# Remodelling an antibody interface against a putative transmembrane protein

A surface that mixes charged groups, exposed backbone and nonpolar side chains poses a chemical problem: a binder must cover the greasy parts without leaving buried polar groups unpaired. This site, on a putative transmembrane protein from Alphaproteobacteria, posed that problem to an antibody Fv. All structures and binding effects described here were inferred by computation, not observed.

Target: MLSALNTARRSDGQGPLVISESLCRAALSHARDLAGQGLVGHRGTDGSTPAMRAPRTGFDGRVLGEVVARAPDHEVSVLRDWLDQPESRAVLLDPQARQMGVARHVTPDGMGWWVLLVGTGGDQG

Starting Fv: VH: QVQLKESGPGLVAPSQSLSITCTVSGFSLTKQGVHWVRQPPGKGLEWLGIIDTEGVTFYDSALMSRLSISKDNSKSQVFLKMNSLQSTDTAMYYCASTVVKGDGYRTYWGQGTLVTVSA VL: DVLMTQTPLSLPVSLGDQASISCRSSQILHSGNENNFLEWYLQKPGQSPKLLIYKVSTRASGVPDRFSGSGSGTDFTLKISGVEAEDLGVYYCFQSLSLPLTFGGGTQLEIK

Predicted complex (target, then binder):
Amino acid sequence: MLSALNTARRSDGQGPLVISESLCRAALSHARDLAGQGLVGHRGTDGSTPAMRAPRTGFDGRVLGEVVARAPDHEVSVLRDWLDQPESRAVLLDPQARQMGVARHVTPDGMGWWVLLVGTGGDQG
Amino acid sequence: QVQLKESGPGLVAPSQSLSITCTVSGFSLTKQGVHWVRQPPGKGLEWLGIIDTEGVTFYDSALMSRLSISKDNSKSQVFLKMNSLQSTDTAMYYCASTVVKGDGYRTYWGQGTLVTVSA
Amino acid sequence: DVLMTQTPLSLPVSLGDQASISCRSSQILHSGNENNFLEWYLQKPGQSPKLLIYKVSTRASGVPDRFSGSGSGTDFTLKISGVEAEDLGVYYCFQSLSLPLTFGGGTQLEIK
């Protein structure tokens, strides 16, 4: 995921992202919540937003955006679909973004629940 | 039935501390976060802070040195404390919660409690 | 902090008119692929605020379809087609992307 996204970012004239393990853990927690809800969205069942969830796992920067998906597909297909949609493309190509976290949760029916976060100002970036 | 109700002191002297309790029913504080919002008379809404399900707090940048939010999950109570009150802290104080149910957002607000800071 | 600027501050209308309220953020509110982080609240006189619109354009439960939201990036609009007396009050935009969370300054919808 990171390498493919950084290729797309370089092609758009943007700087590269680095992985934040804290953002990955926040992404995984939200992916599990989405699977429990049976739908995609940015609010958790507890009313939380991405900005509230990231600090729970130790991210100390600012969340710039979040993209979500429900798909059984390989991560390359999920990234391509996000980059093809203007709103999710704007999140992934944000000029201010410096860190990312991504996670997939797979439910027993084989469905993938994907969450990707981008942020700036974190310790790892 | 989800309800939030604020209970505060009404009148408080300058330089003293404010304590307001938000009592919730119809949901668990381990499953939903609670926001605090105030509104000075005749003025707009000001977000003060939140305490989340795990007890993590976030505050307004300008007020964070004077604010403290805490909760007691077993009593279904959330507490707002503000130190060093000034007349500009006179406002209606609200607690509120937002949740996702089914495919939509639901937002619940208390009725508010007026706090007047006056000698 | 993200500054949310609403215009106009006061919007006098006749019943049945269309009303339009603008909200501009000081930073781009990045839309996720499923929602945005912009909400609209209505506060009627003497009442607590009520959620009207979330995700830029999604009406909350029980909100009439004469209310519509639109926008992206930093520029957002709430429109009311055919204003009714029950629509009078103060409208606030609200961003939930960046901490601290912030409201706009409010727009008072009132009768001419």
């Amino acid at each position: 995921m990171l390498s493919a996204l950084n290729t797309a970012r370089r092609s758009d004239g943007q700087g590269p992202l680095v992985i934040s393990e804290s953002l990955c853990r926040a992404a995984l927690s939200h992916a599990r919540d989405l699977a429990g809800q049976g739908l995609v969205g940015h609010r958790g069942t507890d009313g939380s937003t991405p900005a509230m969830r990231a600090p729970r796992t130790g991210f100390d920067g600012r969340v710039l955006g979040e993209v979500v998906a429900r798909a059984p597909d390989h991560e390359v297909s999920v990234l391509r679909d996000w980059l093809d949609q203007p709103e999710s493309r704007a999140v992934l190509l944000d000029p201010q973004a410096r860190q990312m976290g991504v996670a997939r949760h797979v439910t027993p029916d084989g469905m993938g629940w994907w969450v990707l976060l981008v942020g700036t100002g974190g310790d790892q970036g | 039935q989800v309800q939030l109700k604020e209970s505060g002191p009404g009148l408080v002297a300058p330089s003293q501390s404010l304590s307001i309790t938000c009592t919730v029913s119809g949901f668990s504080l381990t499953k939903q976060g609670v926001h605090w919002v105030r509104q000075p008379p005749g003025k707009g809404l000001e977000w003060l802070g939140i305490i989340d399900t795990e007890g993590v707090t976030f505050y307004d940048s300008a007020l964070m040195s004077r604010l403290s939010i805490s909760k007691d999950n077993s009593k279904s109570q959330v507490f707002l404390k503000m130190n060093s009150l000034q007349s500009t802290d006179t406002a209606m104080y609200y607690c509120a919660s937002t949740v996702v149910k089914g495919d939509g957002y639901r937002t619940y607000w208390g009725q508010g409690t007026l706090v007047t800071v006056s000698a | 902090d993200v500054l949310m600027t609403q215009t106009p501050l006061s919007l006098p209308v006749s019943l049945g008119d269309q009303a339009s309220i603008s909200c501009r953020s000081s930073q781009i509110l990045h839309s996720g692929n499923e929602n945005n982080f912009l909400e609209w609240y209505l506060q009627k006189p003497g009442q607590s605020p009520k959620l009207l619109i979330y995700k830029v354009s999604t009406r909350a439960s029980g909100v009439p379809d004469r209310f519509s939201g639109s926008g992206s990036g930093t520029d957002f609009t709430l429109k009311i087609s055919g204003v009714e007396a029950e629509d009078l009050g103060v409208y606030y935009c609200f961003q939930s992307l960046s901490l601290p969370l912030t409201f706009g300054g409010g727009t008072q919808l009132e009768i001419k």

Numbering is sequential along each chain. Binder residues are marked heavy or light, and unmarked residues belong to the target. Each round modified the baseline, the best design so far.

## Heavy D52G and F58Y, light S31G and F37I

Initially, heavy D52 formed a salt bridge with R56 and heavy F58 lay against M52 and P55. Light S31 grazed V91, while light F37 covered H42 and P50. For predicted binding, mutating all four was very harmful. No reliable pose emerged, so lost charge pairing and packing were only possible explanations.

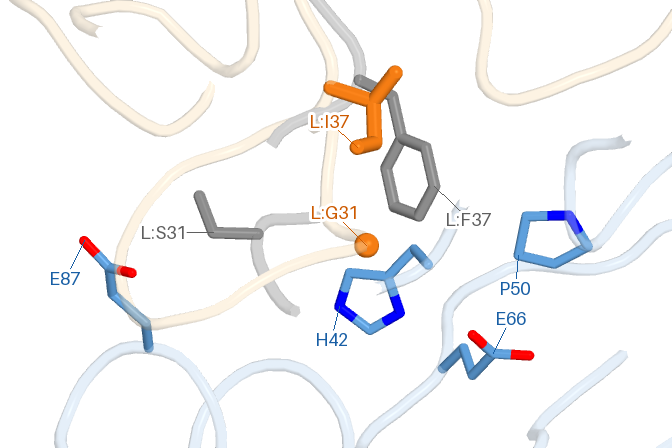
Light S31G and F37I are overlaid on the earlier pose near H42, P50, E66 and E87, with old side chains gray, new ones orange and target residues blue. Dashes in these pictures mark polar contacts in a single prediction; only those that persist from model to model count as bonds in the text.

## Light N33F, N35V and L101Q

Light N33 touched V67, V68 and S88 and hydrogen-bonded to the V68 backbone. Light N35 skimmed G41 and H42, and light L101 skimmed M52. The mutations left the Fv a weaker predicted binder. The phenylalanine met Q85 instead, the valine made no lasting contact, and the glutamine grazed T49 and M52. Losing the amide that bound the target backbone plausibly contributed.

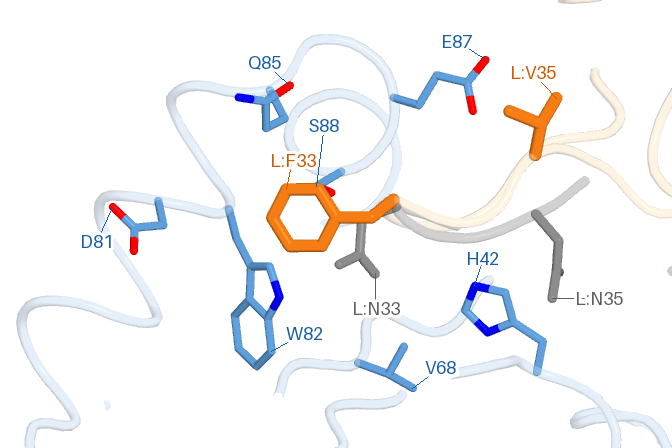
Light N33F and N35V are shown with H42, V68, Q85 and S88.

## Light E34F, E39R and S98A

Light E34 rested against V40 and V68, light E39 paired with R43, and light S98 brushed R62. Frankly, the triple mutant looked like a large step backward in computed binding. It could not be placed confidently, although an arginine facing R43 would be expected to turn attraction into repulsion.

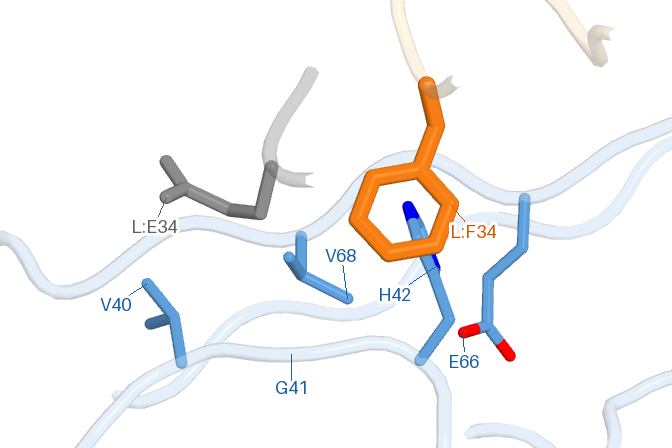
Light E34F is overlaid on the earlier pose near V40, H42 and V68.

## Heavy D52L, V99T and K101R

Heavy D52 paired with R56, heavy V99 grazed T45 and G47, and heavy K101 had no stable contact. The modelled effect of these mutations on binding was positive, and all three entered the baseline. The leucine met M52, the threonine hydrogen-bonded to the T45 backbone, and the arginine stayed free. Heavy E54 took over the R56 salt bridge, suggesting that nonpolar contact was gained without sacrificing charge pairing.

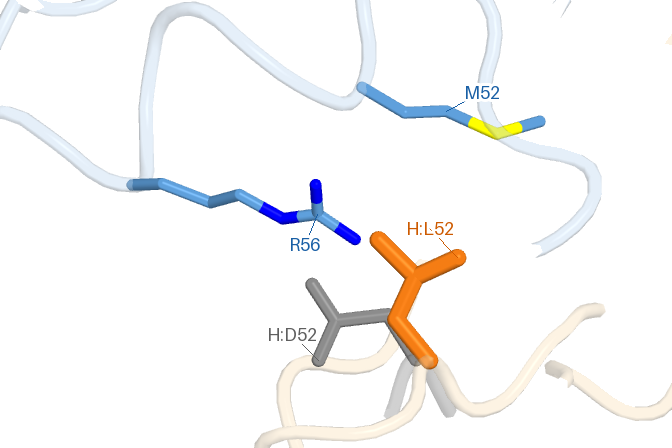
Heavy D52L is shown with M52 and R56.

## Heavy T99E, light F37W and L101D

Heavy T99 bound the T45 backbone, light F37 covered H42 and P50, and light L101 now lay against M52. Carrying these mutations, the Fv was predicted to bind far more weakly than the baseline. The tryptophan added T49, but the glutamate lost the hydrogen bond and the aspartate scarcely reached M52. Heavy E54 also approached the like-charged D46. The added acids probably suited these surroundings poorly.

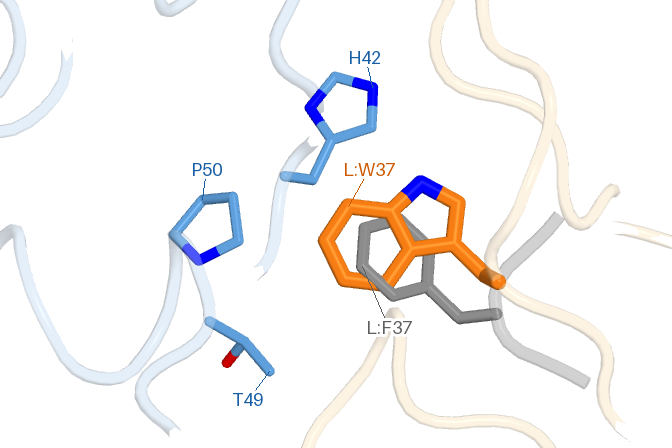
Light F37W is shown with H42, T49 and P50.

## Heavy G102D, light F37Y and L101G

Heavy G102 skimmed Q37 and L39, light F37 covered H42 and P50, and light L101 touched M52. The computed interaction with this variant suffered. The aspartate remained peripheral and the tyrosine added T49, but the glycine gave up M52, a loss of nonpolar packing that may have outweighed any gain.

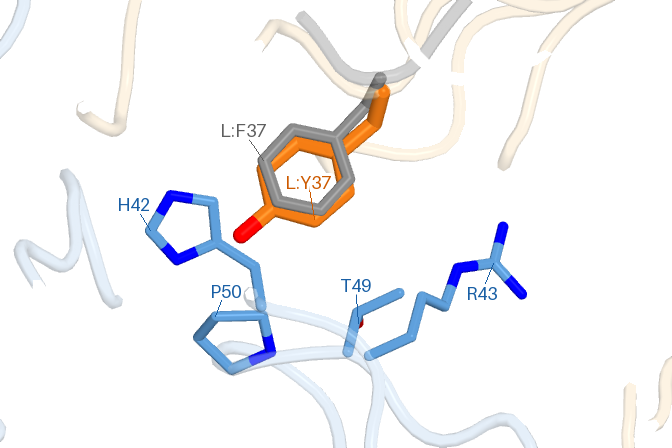
Light F37Y is shown with H42, R43, T49 and P50.

## Heavy T53Y, light S31H, F37S and L99D

Heavy T53 grazed D46 and R56, and light S31 shared a backbone hydrogen bond with E66. Light F37 covered H42 and P50, while light L99 covered A51 and M52. For modelled binding, the combination was severely harmful. The tyrosine pressed against D46 and R56 and the histidine engaged H42, but the serine lost contact and the aspartate only brushed M52. Removing hydrophobic cover was a likely cost.

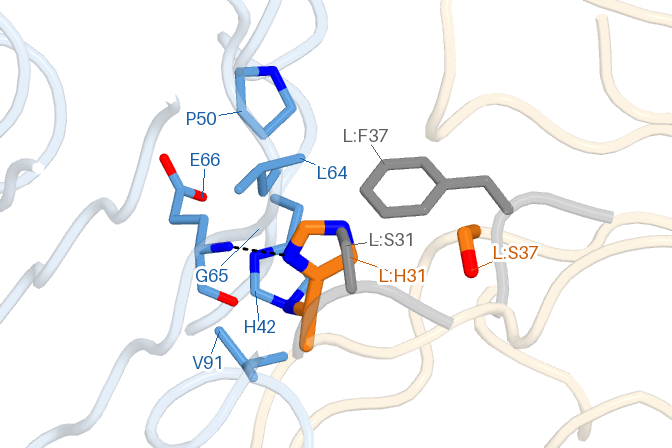
Light S31H and F37S are shown with H42, P50 and E66.

## Light H30L and L97E

Light H30 lightly touched E87 and A90, as light L97 did A51. The mutations left the Fv an about equally good predicted binder, and neither was kept. The leucine settled against V91, while the glutamate grazed A51 and L64. Charge may have been tolerated because it stayed at the margin of the interface.

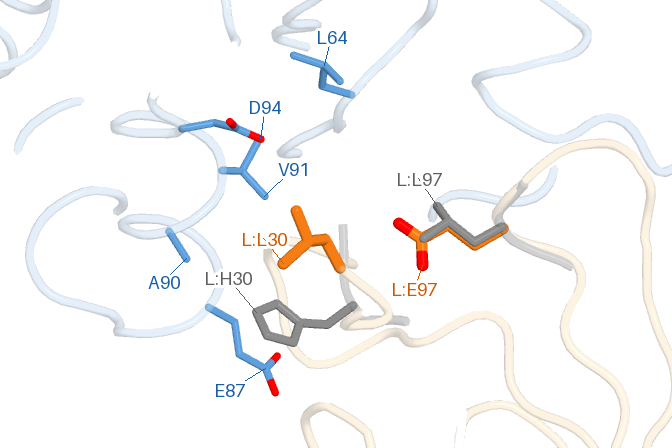
Light H30L and L97E are shown with L64, E87, A90 and V91.

## Heavy G102D, light G32K

Heavy G102 skimmed Q37 and L39, while light G32 sat loosely among H42, E66, V67, E87 and V91. In the prediction, this mutant looked like a major step backward. The aspartate grazed only L39 and the lysine only E87. A long side chain may not have fitted the glycine's niche, although these faint contacts did not explain so large a loss.

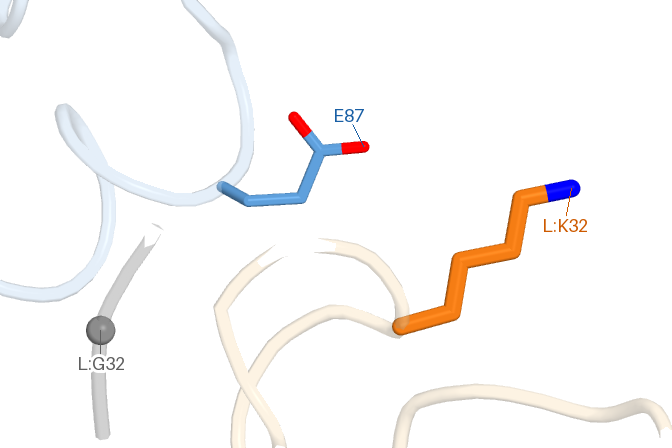
Light G32K is shown near E87, with the old binder overlaid on the new pose.

## Heavy E54D and F58L

Heavy E54 paired with R56, and heavy F58 lay against M52 and P55. The effect of these smaller replacements on predicted binding was positive, and both were carried forward. Each kept its predecessor's partners. Heavy L52 additionally reached R56, and light S96 exchanged a hydrogen bond with R43 for one with T49. The Fv may have seated more closely, though some packing was lost elsewhere.

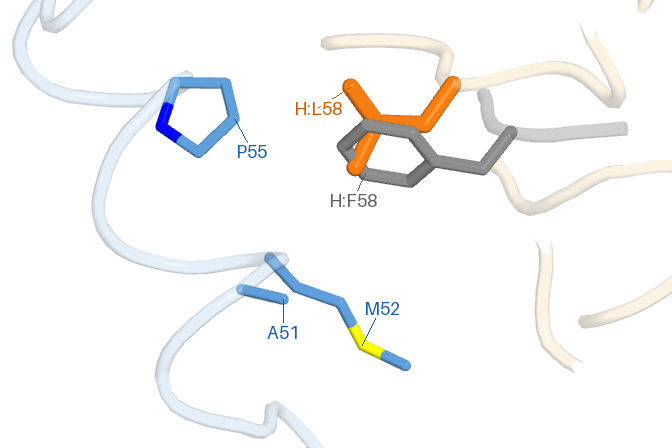
Heavy F58L is shown with A51, M52 and P55.

## Light H30R, S31L, N36P and L97N

Light H30 rested on A90 and light N36 on H42. Light S31 grazed H42 and V91, and light L97 grazed A51, V63 and L64. With these mutations, the Fv was expected to bind more strongly than the baseline, which it replaced. The arginine spanned A90 and V91, the leucine covered H42, the proline made no lasting contact, and the asparagine brushed A51. Light G32 gained backbone hydrogen bonds with E66 and S88, suggesting a better-fitting loop, although heavy T99 lost its bond to T45.

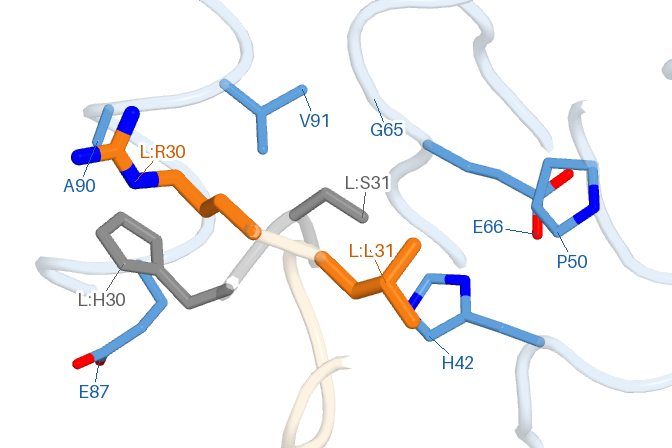
Light H30R and S31L are shown with H42, E66, A90 and V91.

## Heavy L52Q and D103Y, light L31Y and L99Y

Heavy L52 touched M52 and R56, heavy D103 had no steady partner, light L31 covered H42, and light L99 met A51. The modelled interaction with this variant suffered greatly. The glutamine hydrogen-bonded to M52 and R56, heavy Y103 reached L39, and light Y31 spread onto P50 and G65, while light Y99 scarcely touched A51. These gains apparently failed to offset losing the heavy D54 salt bridge and the bond between light G32 and E66.

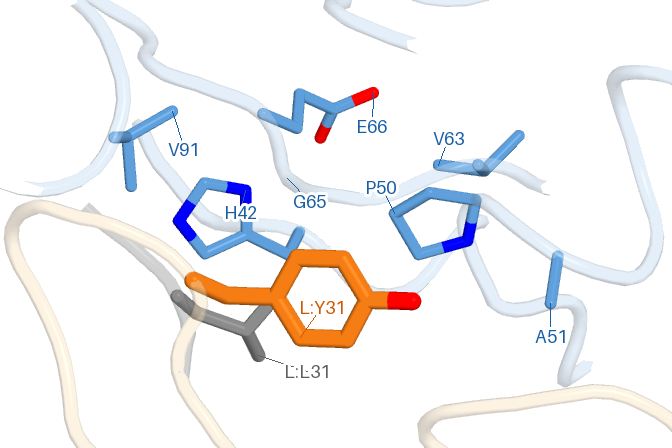
Light L31Y is shown with H42, P50, G65 and E66.

## Heavy D103S, light N33E

Heavy D103 lacked stable contact, whereas light N33 lay against H42 and V68 and hydrogen-bonded to both. For computed binding, the pair was harmful. The serine grazed L39, and the glutamate bonded to H42 and S88 but abandoned V68. Like the phenylalanine tried earlier, a carboxylate lacks asparagine's hydrogen-bond donor, which may explain the lost backbone contact.

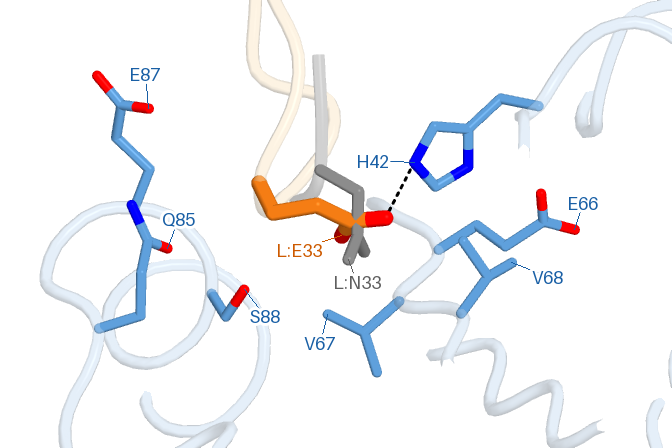
Light N33E is shown with H42, V68 and S88.

## Heavy T98V, light F37Y

Heavy T98 touched R43, and light F37 now covered H42, R43, T49 and P50. These conservative mutations left the Fv a weaker binder in the model. The valine retained R43, while the tyrosine bonded to its backbone but released P50. Either that lost packing or removal of the threonine hydroxyl could have been responsible.

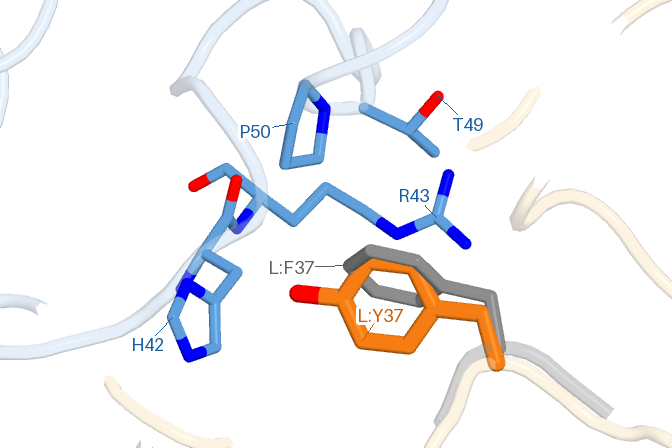
Light F37Y is shown among H42, R43, T49 and P50.

## Heavy T98Y, light G32T

Heavy T98 rested on R43, and the light G32 backbone bonded to E66 and S88. This mutant looked like a step backward in predicted binding. The tyrosine only skimmed R43, D46 and G47. The threonine touched H42 but lost the glycine's hydrogen bonds, although light L31 took up the one with E66. Added bulk probably displaced the loops.

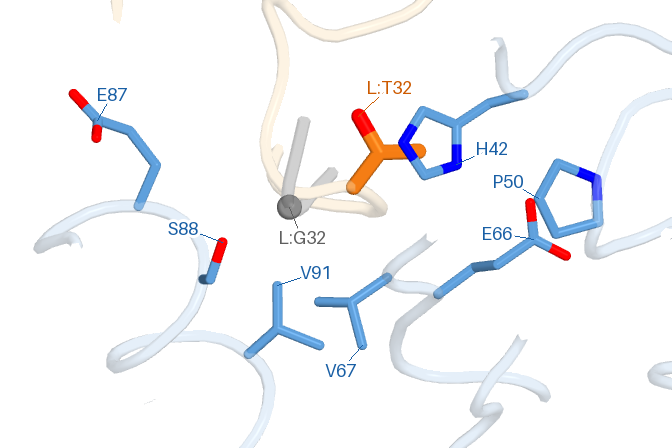
Light G32T is shown with H42, E66 and S88.

## Heavy D52L, E54D, F58L, V99T and K101R, light H30R, S31L, N36P and L97N

The best design, reached in the eleventh round, combined these mutations. Its pose was confidently modelled, and its predicted binding was far better than at the start.

Final Fv: VH: QVQLKESGPGLVAPSQSLSITCTVSGFSLTKQGVHWVRQPPGKGLEWLGIILTDGVTLYDSALMSRLSISKDNSKSQVFLKMNSLQSTDTAMYYCASTTVRGDGYRTYWGQGTLVTVSA VL: DVLMTQTPLSLPVSLGDQASISCRSSQILRLGNENPFLEWYLQKPGQSPKLLIYKVSTRASGVPDRFSGSGSGTDFTLKISGVEAEDLGVYYCFQSNSLPLTFGGGTQLEIK

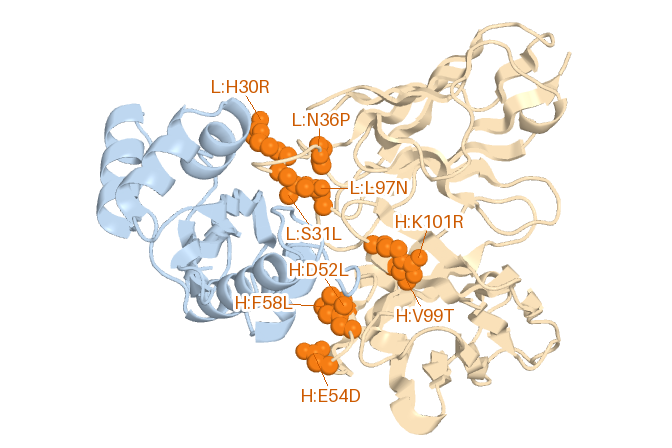
The final complex is shown with the target pale blue, the binder pale orange and the mutated side chains as orange spheres.

## What the target wanted from a binder

Because mutations always came in groups, preferences at single positions remained inferences. The predictions favored aliphatic side chains around A51, M52 and P55, supplied by heavy I50 and by leucines at heavy 52, heavy 58, light 99 and light 101. They favored acids facing the target's arginines, with heavy D54 at R56 and light E39 at R43.

In the first light-chain binding loop, they favored light R30 across A90 and V91, light L31 against H42, and light F37 over H42 and P50. The small light G32 and the amide of light N33 secured the target backbone. The predictions disfavored variants that replaced light F37 or light N33, enlarged light G32, reversed the charge of light E39, or put acids at light 99 or light 101. New contacts seldom appeared to repay the loss of these.